Fitting a minibinder to an XRE-family regulator

A phenylalanine in the target's last helix lies among leucines and isoleucines, offering a binder an aromatic ring in an oily setting. The target is a transcriptional regulator with an XRE-family helix-turn-helix domain, from Thomasclavelia cocleata, and its partner is a three-helix minibinder of 88 residues. All structures and effects here are model predictions, untested by experiment.

Target sequence: MDVLKRLKTIMQSKDISEYKLAKLSGVPQSTINSMFRKYNNPSIYTLECLCKGLDISMSEFFYEDTQPLDNEKHDDFQLLTQEWSKLNSKQRKALLIFLDSITNHLP

Starting binder: SNMSPSERRERRLRAMVRLTIDTIQLFRIFQIRSEEEVEILARILINHPRYAFLFSPEAEANFRAFLEELLKGALEEAAAAASGEPPQ

The two are predicted to dock like this:
């Protein structure tokens, strides 16, 4: 996910400048300008404020990053294996408890 | 036109895999280090149109417990890195 590119795309589609976004979101304009100039991702706090200023939810912000049928590739399996390998035993146990609770409630 | 039992299971499995990947990756991308940040991430994912159908109250509680274990690991890693770095 390219968070800054996604932000620029939404701003352009809504015709919202960095100045207007600062006013709408309450995020200082200098913070917004520095974010784009330095290519630094916002914190999740800052992103939440920016999304409110853009009149979209955080969930909507991340939804556009979906690839349709390409998400069915075994790339997801390779990524899952990589991420699983980085988890400690307590994290793995909590993940499996969560996933089990999904299958227990869905046919 | 109707989704078969096997198609429902496959859709669910794909969503579970993608949710797991997204959760761990977003946790790392945003360098989440606080309960408040965990809550923001939880709201994003629990209410996400792609994932919302997965969440009963039990699944939501267990998902939040998983996020808490991710947070504990991140805080332990940060503490170990701070104590293990040589002074300059």
């Amino acid at each position: 996910m390219d968070v800054l590119k996604r932000l620029k795309t939404i701003m352009q589609s809504k015709d919202i400048s960095e100045y207007k976004l600062a006013k709408l979101s309450g995020v200082p304009q200098s913070t917004i300008n520095s974010m784009f100039r330095k290519y630094n991702n916002p914190s999740i706090y800052t992103l939440e404020c920016l999304c409110k200023g853009l009149d979209i939810s955080m969930s909507e912000f991340f939804y556009e990053d979906t690839q349709p049928l390409d998400n069915e590739k075994h790339d997801d399996f390779q990524l899952l294996t990589q991420e699983w390998s980085k988890l400690n035993s307590k994290q793995r146990k909590a993940l499996l408890i969560f996933l089990d609770s999904i299958t227990n409630h869905l046919p | 036109s109707n989704m078969s039992p096997s198609e429902r299971r496959e859709r669910r499995l794909r969503a579970m895999v993608r949710l797991t990947i997204d959760t761990i990756q977003l946790f790392r991308i945003f360098q989440i280090r606080s309960e408040e940040e965990v809550e923001i991430l939880a709201r994003i994912l629990i209410n996400h149109p792609r994932y919302a159908f997965l969440f009963s109250p039990e699944a939501e509680a267990n998902f939040r417990a998983f996020l808490e274990e991710l947070l504990k690991g991140a805080l332990e890693e940060a503490a170990a890195a701070a104590s293990g770095e040589p002074p300059q």

That phenylalanine is the target's F98, and the binder's L19, F55, N62 and F63 gather around it. Each candidate makes one or more swaps in the template, the best binder so far, and those swaps carry forward only if predicted binding improves.

The first candidate is E37D+L54Y+R64Y. The binder's E37 touches the target's I44 and Y45, L54 touches the target's I102, and R64 has no lasting partner. The resulting binder is predicted to grip about as firmly as the template. The shorter D37 reaches only I44 and Y54 keeps I102, while the binder's S34 and E36 also let go of Y45, suggesting that those contacts contribute little.

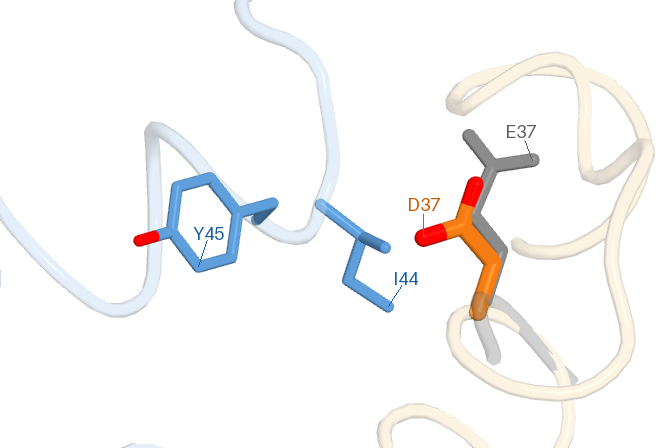
E37D beside the target's I44 and Y45, with the old side chain gray, the new one orange and target residues blue. Only one of the repeated predictions is pictured each time, with dashes for its possible hydrogen bonds; the text counts only contacts that most of the models share.

K72E reverses a charge in the binder's third helix, where the lysine has no regular contact. In this variant, the modelled bond is about as strong as in the template. E72 forms a salt bridge with the target's K90, but water probably competes for both charges, leaving little net gain.

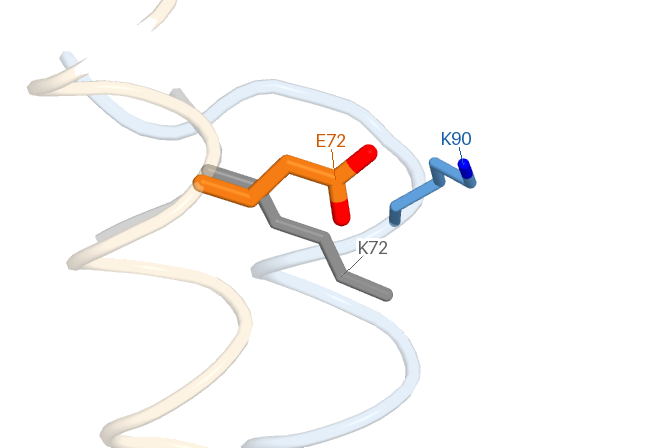
K72E with the target's K90.

In S34G+E36H+N47S, the binder's S34 starts out hydrogen-bonded to the target's Y45, E36 rests against the same tyrosine, and N47 grazes the target's S59. The short version: likely no change in predicted binding. Glycine gives up its hydrogen bond, H36 stays against Y45, and S47 bonds to S59, so small losses and gains may cancel.

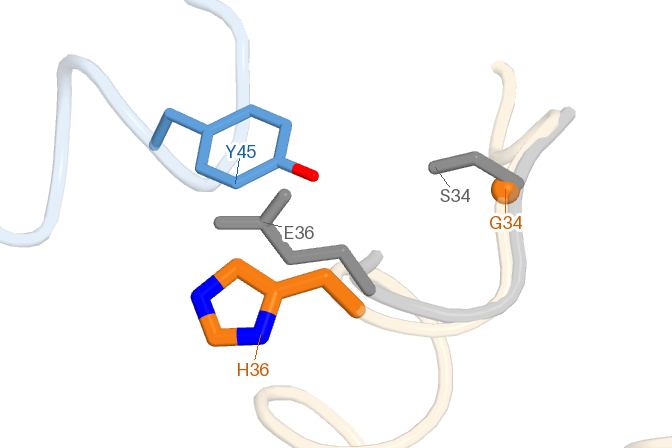
E36H and S34G near the target's Y45.

I40V+L54P+E69S alters binder residues that meet the target's I44, Y45 and E48 (I40), I102 (L54), and K90, Q91 and A94 (E69). It yields a binder expected to hold roughly as firmly as the template. V40 loses Y45, P54 loses I102, and S69 keeps only Q91, backbone hydrogen bond included. The binder's F53 takes over at I102, which may compensate.

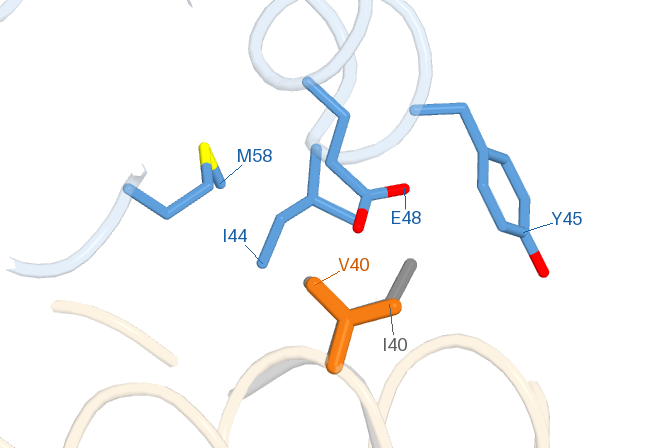
I40V among the target's I44, Y45, E48 and M58.

T20I replaces a binder threonine lying against the target's L80 and L95. The computed bond is about as strong as the template's. Isoleucine also reaches the target's L99 and is chemically suited to these leucines, so the contacts do not explain the flat result.

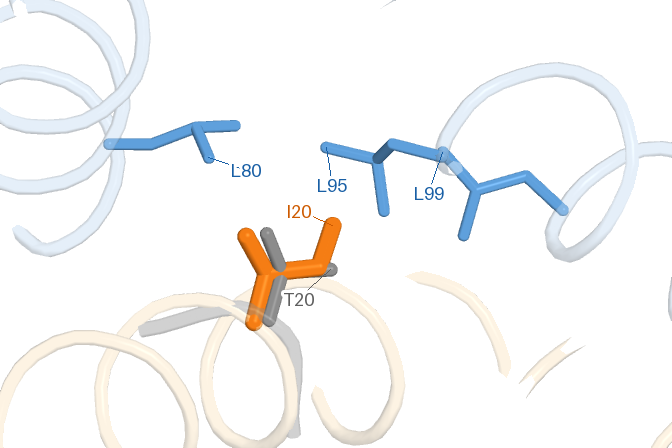
T20I with the target's L80, L95 and L99.

L54I rebranches the binder loop residue that touches the target's I102. In short, predicted binding is little changed. I54 keeps that contact, and since tyrosine and proline were also accommodated, the position appears undemanding.

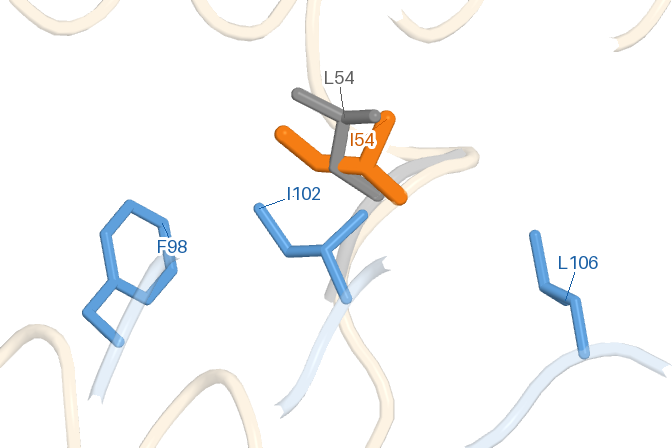
L54I near the target's F98, I102 and L106.

Next comes M16I+F30L+A65P. The binder's M16 spans the target's L99, I102 and T103, F30 nestles among V3, I44, L47 and F62, and A65 brushes A94. The candidate is predicted to grip about as firmly as the template. I16 retains only I102, L30 only I44 and L47, and P65 still brushes A94. New contacts elsewhere, such as the binder's I32 with the target's I44, may offset the thinner packing.

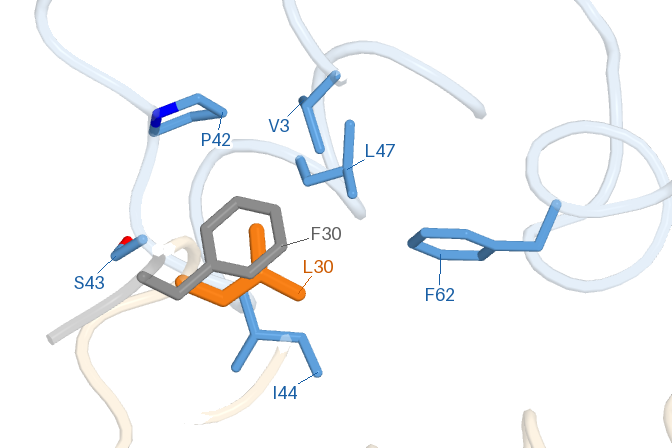
F30L among the target's V3, P42, S43, I44, L47 and F62.

I44T changes the binder's own residue 44, which lies against the target's M58 and F62 from the second helix. In this variant, the predicted bond is stronger, and it becomes the template. T44 keeps both neighbours, a backbone hydrogen bond to the target's S59 appears, and the binder's L41 meets the target's I44. A smaller, partly polar side chain may let this helix settle more comfortably.

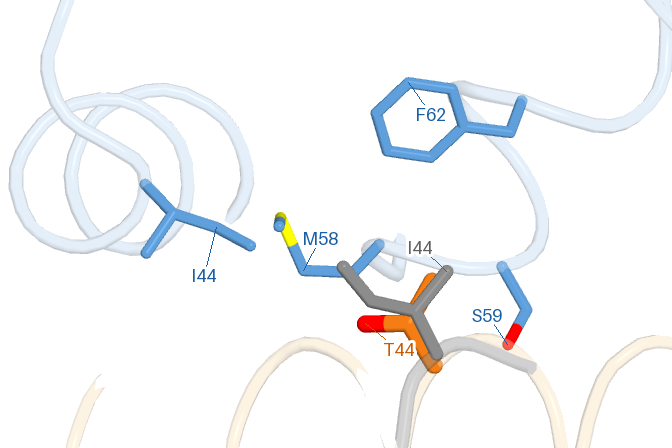
The binder's I44T with the target's I44, M58, S59 and F62.

R11Y puts a ring in place of a binder arginine with no persistent contact. The short version: binding is predicted to stay much the same. Y11 and the binder's R50 both reach the target's L69, but that leucine sits in a loop and may be too mobile to offer much.

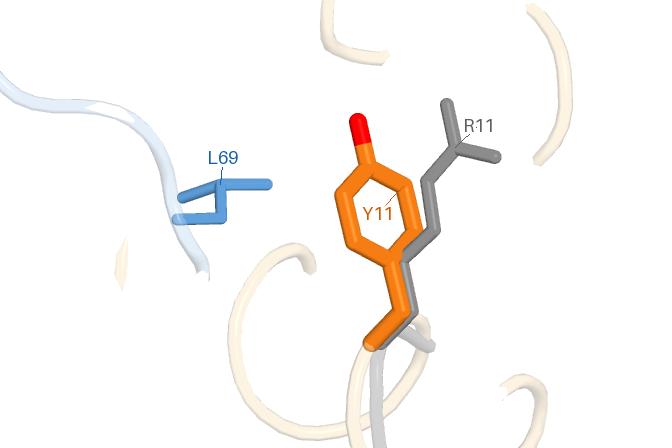
R11Y with the target's L69.

L26F+F55Y+F66Y enlarges the binder's L26, F55 and F66, which lie respectively against the target's F62, F98, and A94 with L95. It yields a binder predicted to grip less firmly than the template. Each new ring keeps the old partners, though the binder's R12 leaves the target's I102. Crowding, or hydroxyls pushed into oily surroundings, could be responsible, but no single swap can be blamed.

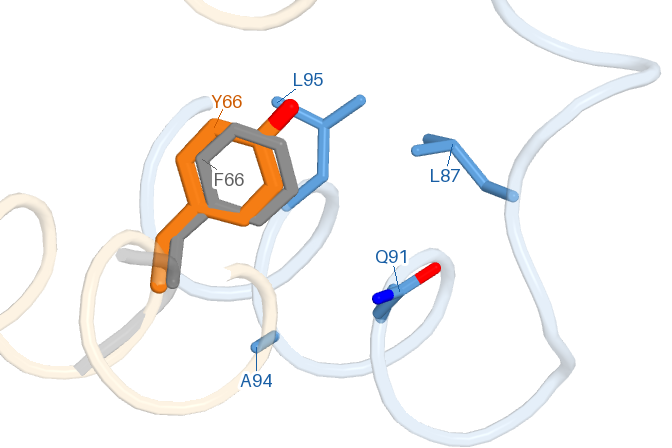
F66Y among the target's L87, Q91, A94 and L95.

In I21N+E36I+E37D, the binder's I21 begins against the target's D76, L79 and L80, E36 now has no stable partner, and E37 touches the target's I44. The modelled bond is about as strong as in the template. N21 stays against both leucines and hydrogen-bonds to the backbone of D76 and L80, perhaps repaying the loss of nonpolar surface. I36 skims the target's Y45, and D37 keeps I44.

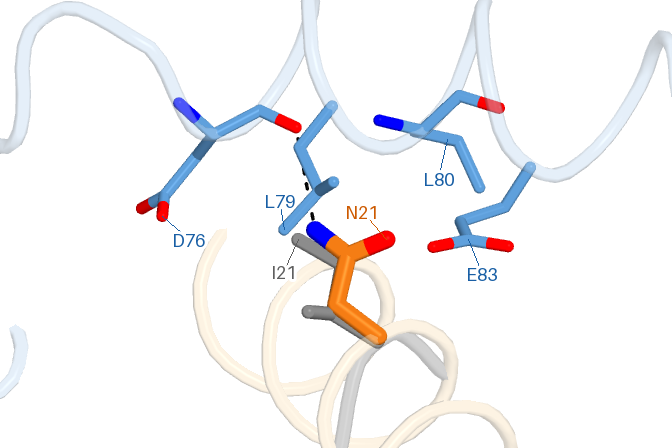
I21N with the target's D76, L79, L80 and E83.

T20I returns, now alongside T44, with the binder's T20 still against the target's L80 and L95. In brief, there is likely no change in predicted binding. The isoleucine again adds L99, and again this extra reach seems insufficient by itself.

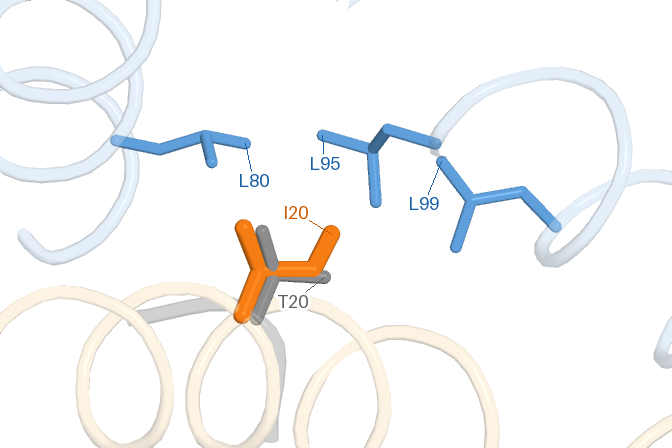
T20I in the T44 template, with the target's L80, L95 and L99.

I29V+R50K+F63R involves the binder's I29, which lightly touches the target's M1, V3 and N41; R50, hydrogen-bonded to the target's T66; and F63, resting on F98. This binder is predicted to grip far less firmly, and the model cannot place it reliably on the target. With no contacts to read, F63R is the chemical suspect because it brings a charge to a hydrophobic spot, but it is never tried alone.

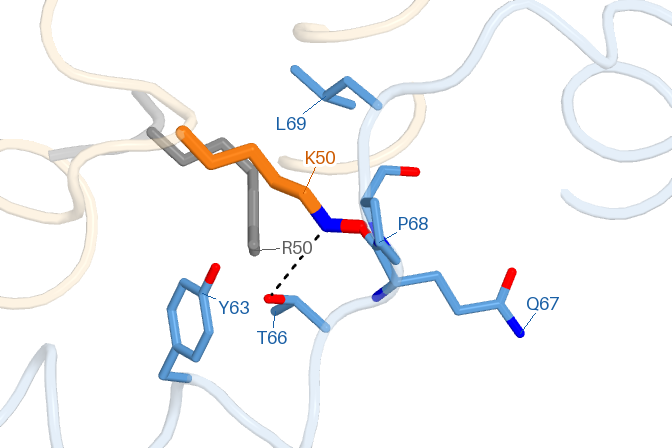
R50K near the target's Y63, T66, Q67, P68 and L69.

R14A+L26Q+T44I changes the binder's R14, which has no steady partner; L26, against the target's F62; and T44, against M58 and F62 with its backbone bond to S59. The predicted bond is far weaker than in the template. Q26 still meets F62, while the binder's F30 loses the target's V3 and L41 loses the target's I44. A polar amide beside F62 and the reversal of a helpful swap may both cost something. The restored isoleucine keeps the S59 bond, so that bond alone cannot explain threonine's advantage.

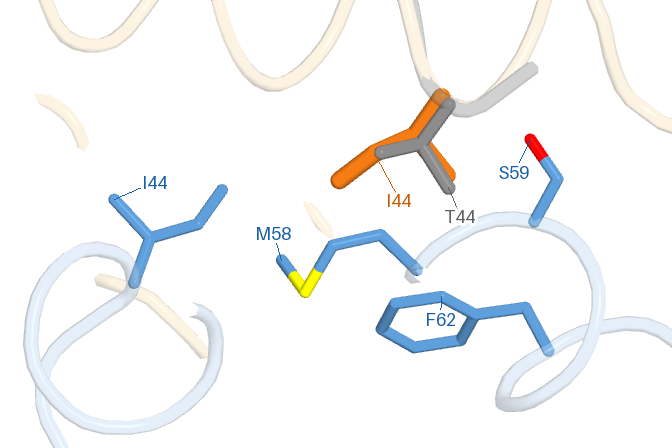
The binder's T44I with the target's I44, M58, S59 and F62.

R12K keeps the positive charge on a binder residue touching the target's I102. The short version: predicted binding likely stays the same. K12 meets I102 and L106, suggesting that the hydrocarbon stem of either side chain serves here.

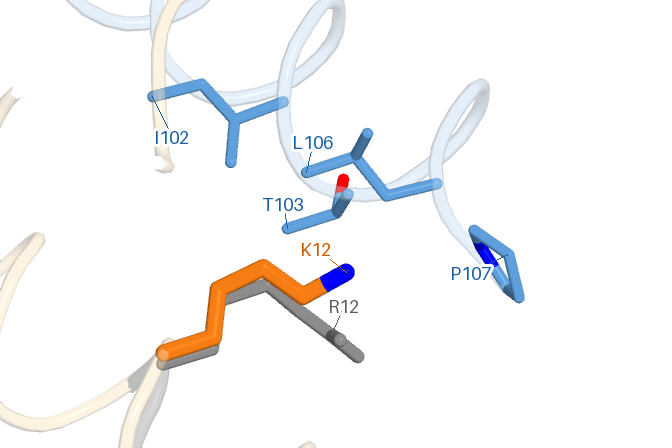
R12K near the target's I102, T103, L106 and P107.

G73L adds a side chain where the binder's glycine only just reaches the target's Q91. It yields a binder expected to grip about as firmly as the template. L73 merely brushes N88 and Q91, polar residues that probably offer a leucine little.

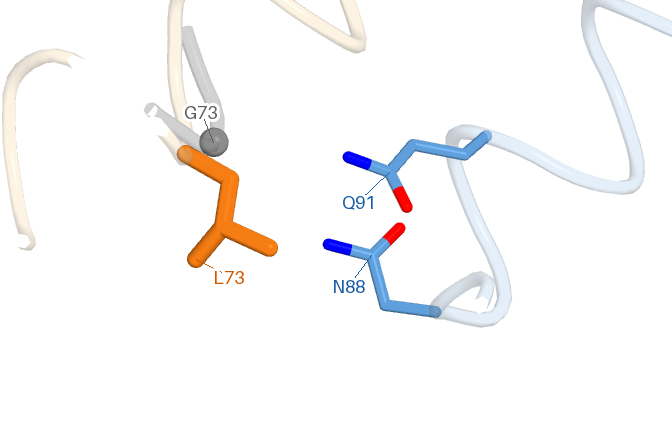
G73L with the target's N88 and Q91.

In T44Y+A65V+L70T, the binder's T44 starts against the target's M58 and F62 with its bond to S59, A65 grazes A94, and L70 leans on Q91. The computed bond is weaker than in the template. Y44 touches M58, S59 and F62 but lacks the backbone hydrogen bond. V65 still grazes A94, and T70 hydrogen-bonds to Q91 while the binder's E69 loses its own bond there. Tyrosine may be too bulky at 44, though the accompanying swaps could share the cost.

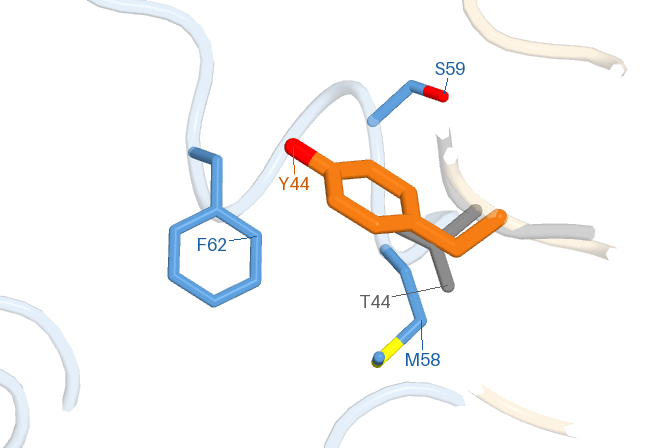
T44Y with the target's M58, S59 and F62.

R11Y+T20I+I29Q changes the binder's unengaged R11, its T20 against the target's L80 and L95, and its I29 at the fringe of M1, V3 and N41. In short, better binding is predicted, and all three swaps enter the template. Y11 meets the target's L69, I20 adds L99, and Q29 hydrogen-bonds to the backbone of M1. R11Y and T20I each made little difference alone, so the gain may come from Q29, never tried singly, or from small effects adding up.

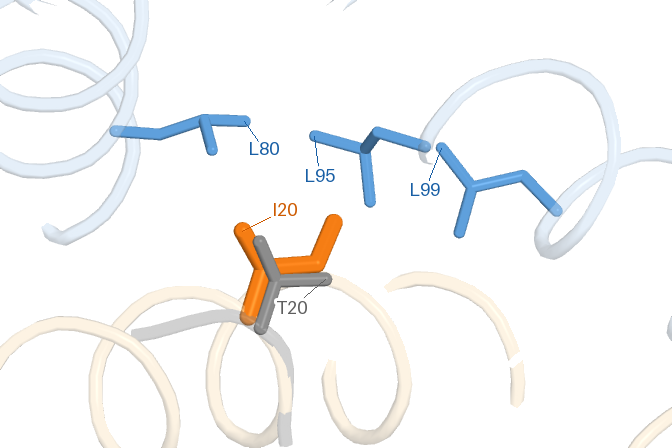
T20I, made together with R11Y and I29Q, beside the target's L80, L95 and L99.

The best design overall is therefore R11Y+T20I+I29Q+I44T, predicted to bind far better than the starting binder, with a confidently modelled interface.

Final binder: SNMSPSERREYRLRAMVRLIIDTIQLFRQFQIRSEEEVEILARTLINHPRYAFLFSPEAEANFRAFLEELLKGALEEAAAAASGEPPQ

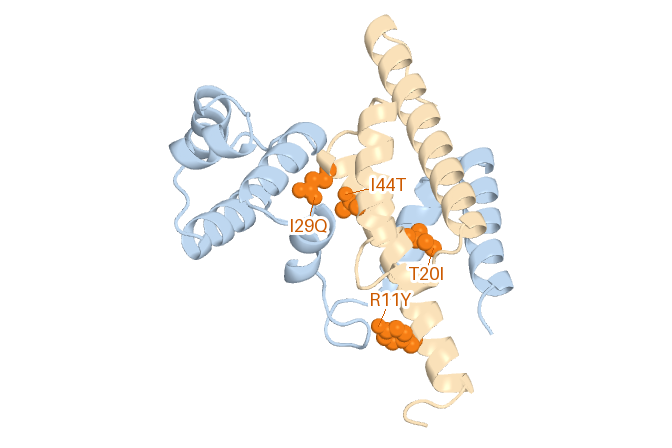
The final complex, with the target pale blue, the binder pale orange and side chains that differ from the start as orange spheres.

For this target, the predictions favor nonpolar cover over two patches. One comprises the target's L80, L95, F98, L99 and I102, met by aliphatic side chains at binder positions 16, 19 and 20 and phenylalanines at 55, 63 and 66. The other comprises the target's I44, L47, M58 and F62, met by leucine at binder position 26, phenylalanine or leucine at 30, and a small threonine at 44, the only swap to improve predicted binding alone. Around these patches, the best design pairs the binder's Y11 with the target's L69, Q29 with the backbone of M1, R28 with E83, and N62 with S101.

Binder positions 12, 36, 37, 54, 72 and 73 appear tolerant, and an extra contact at the rim seldom helps by itself. The predictions argue against charge or hydroxyls on the binder's core phenylalanine positions, a bulkier or polar residue at 26, and a large side chain at 44, though most of this evidence comes from swaps made in groups.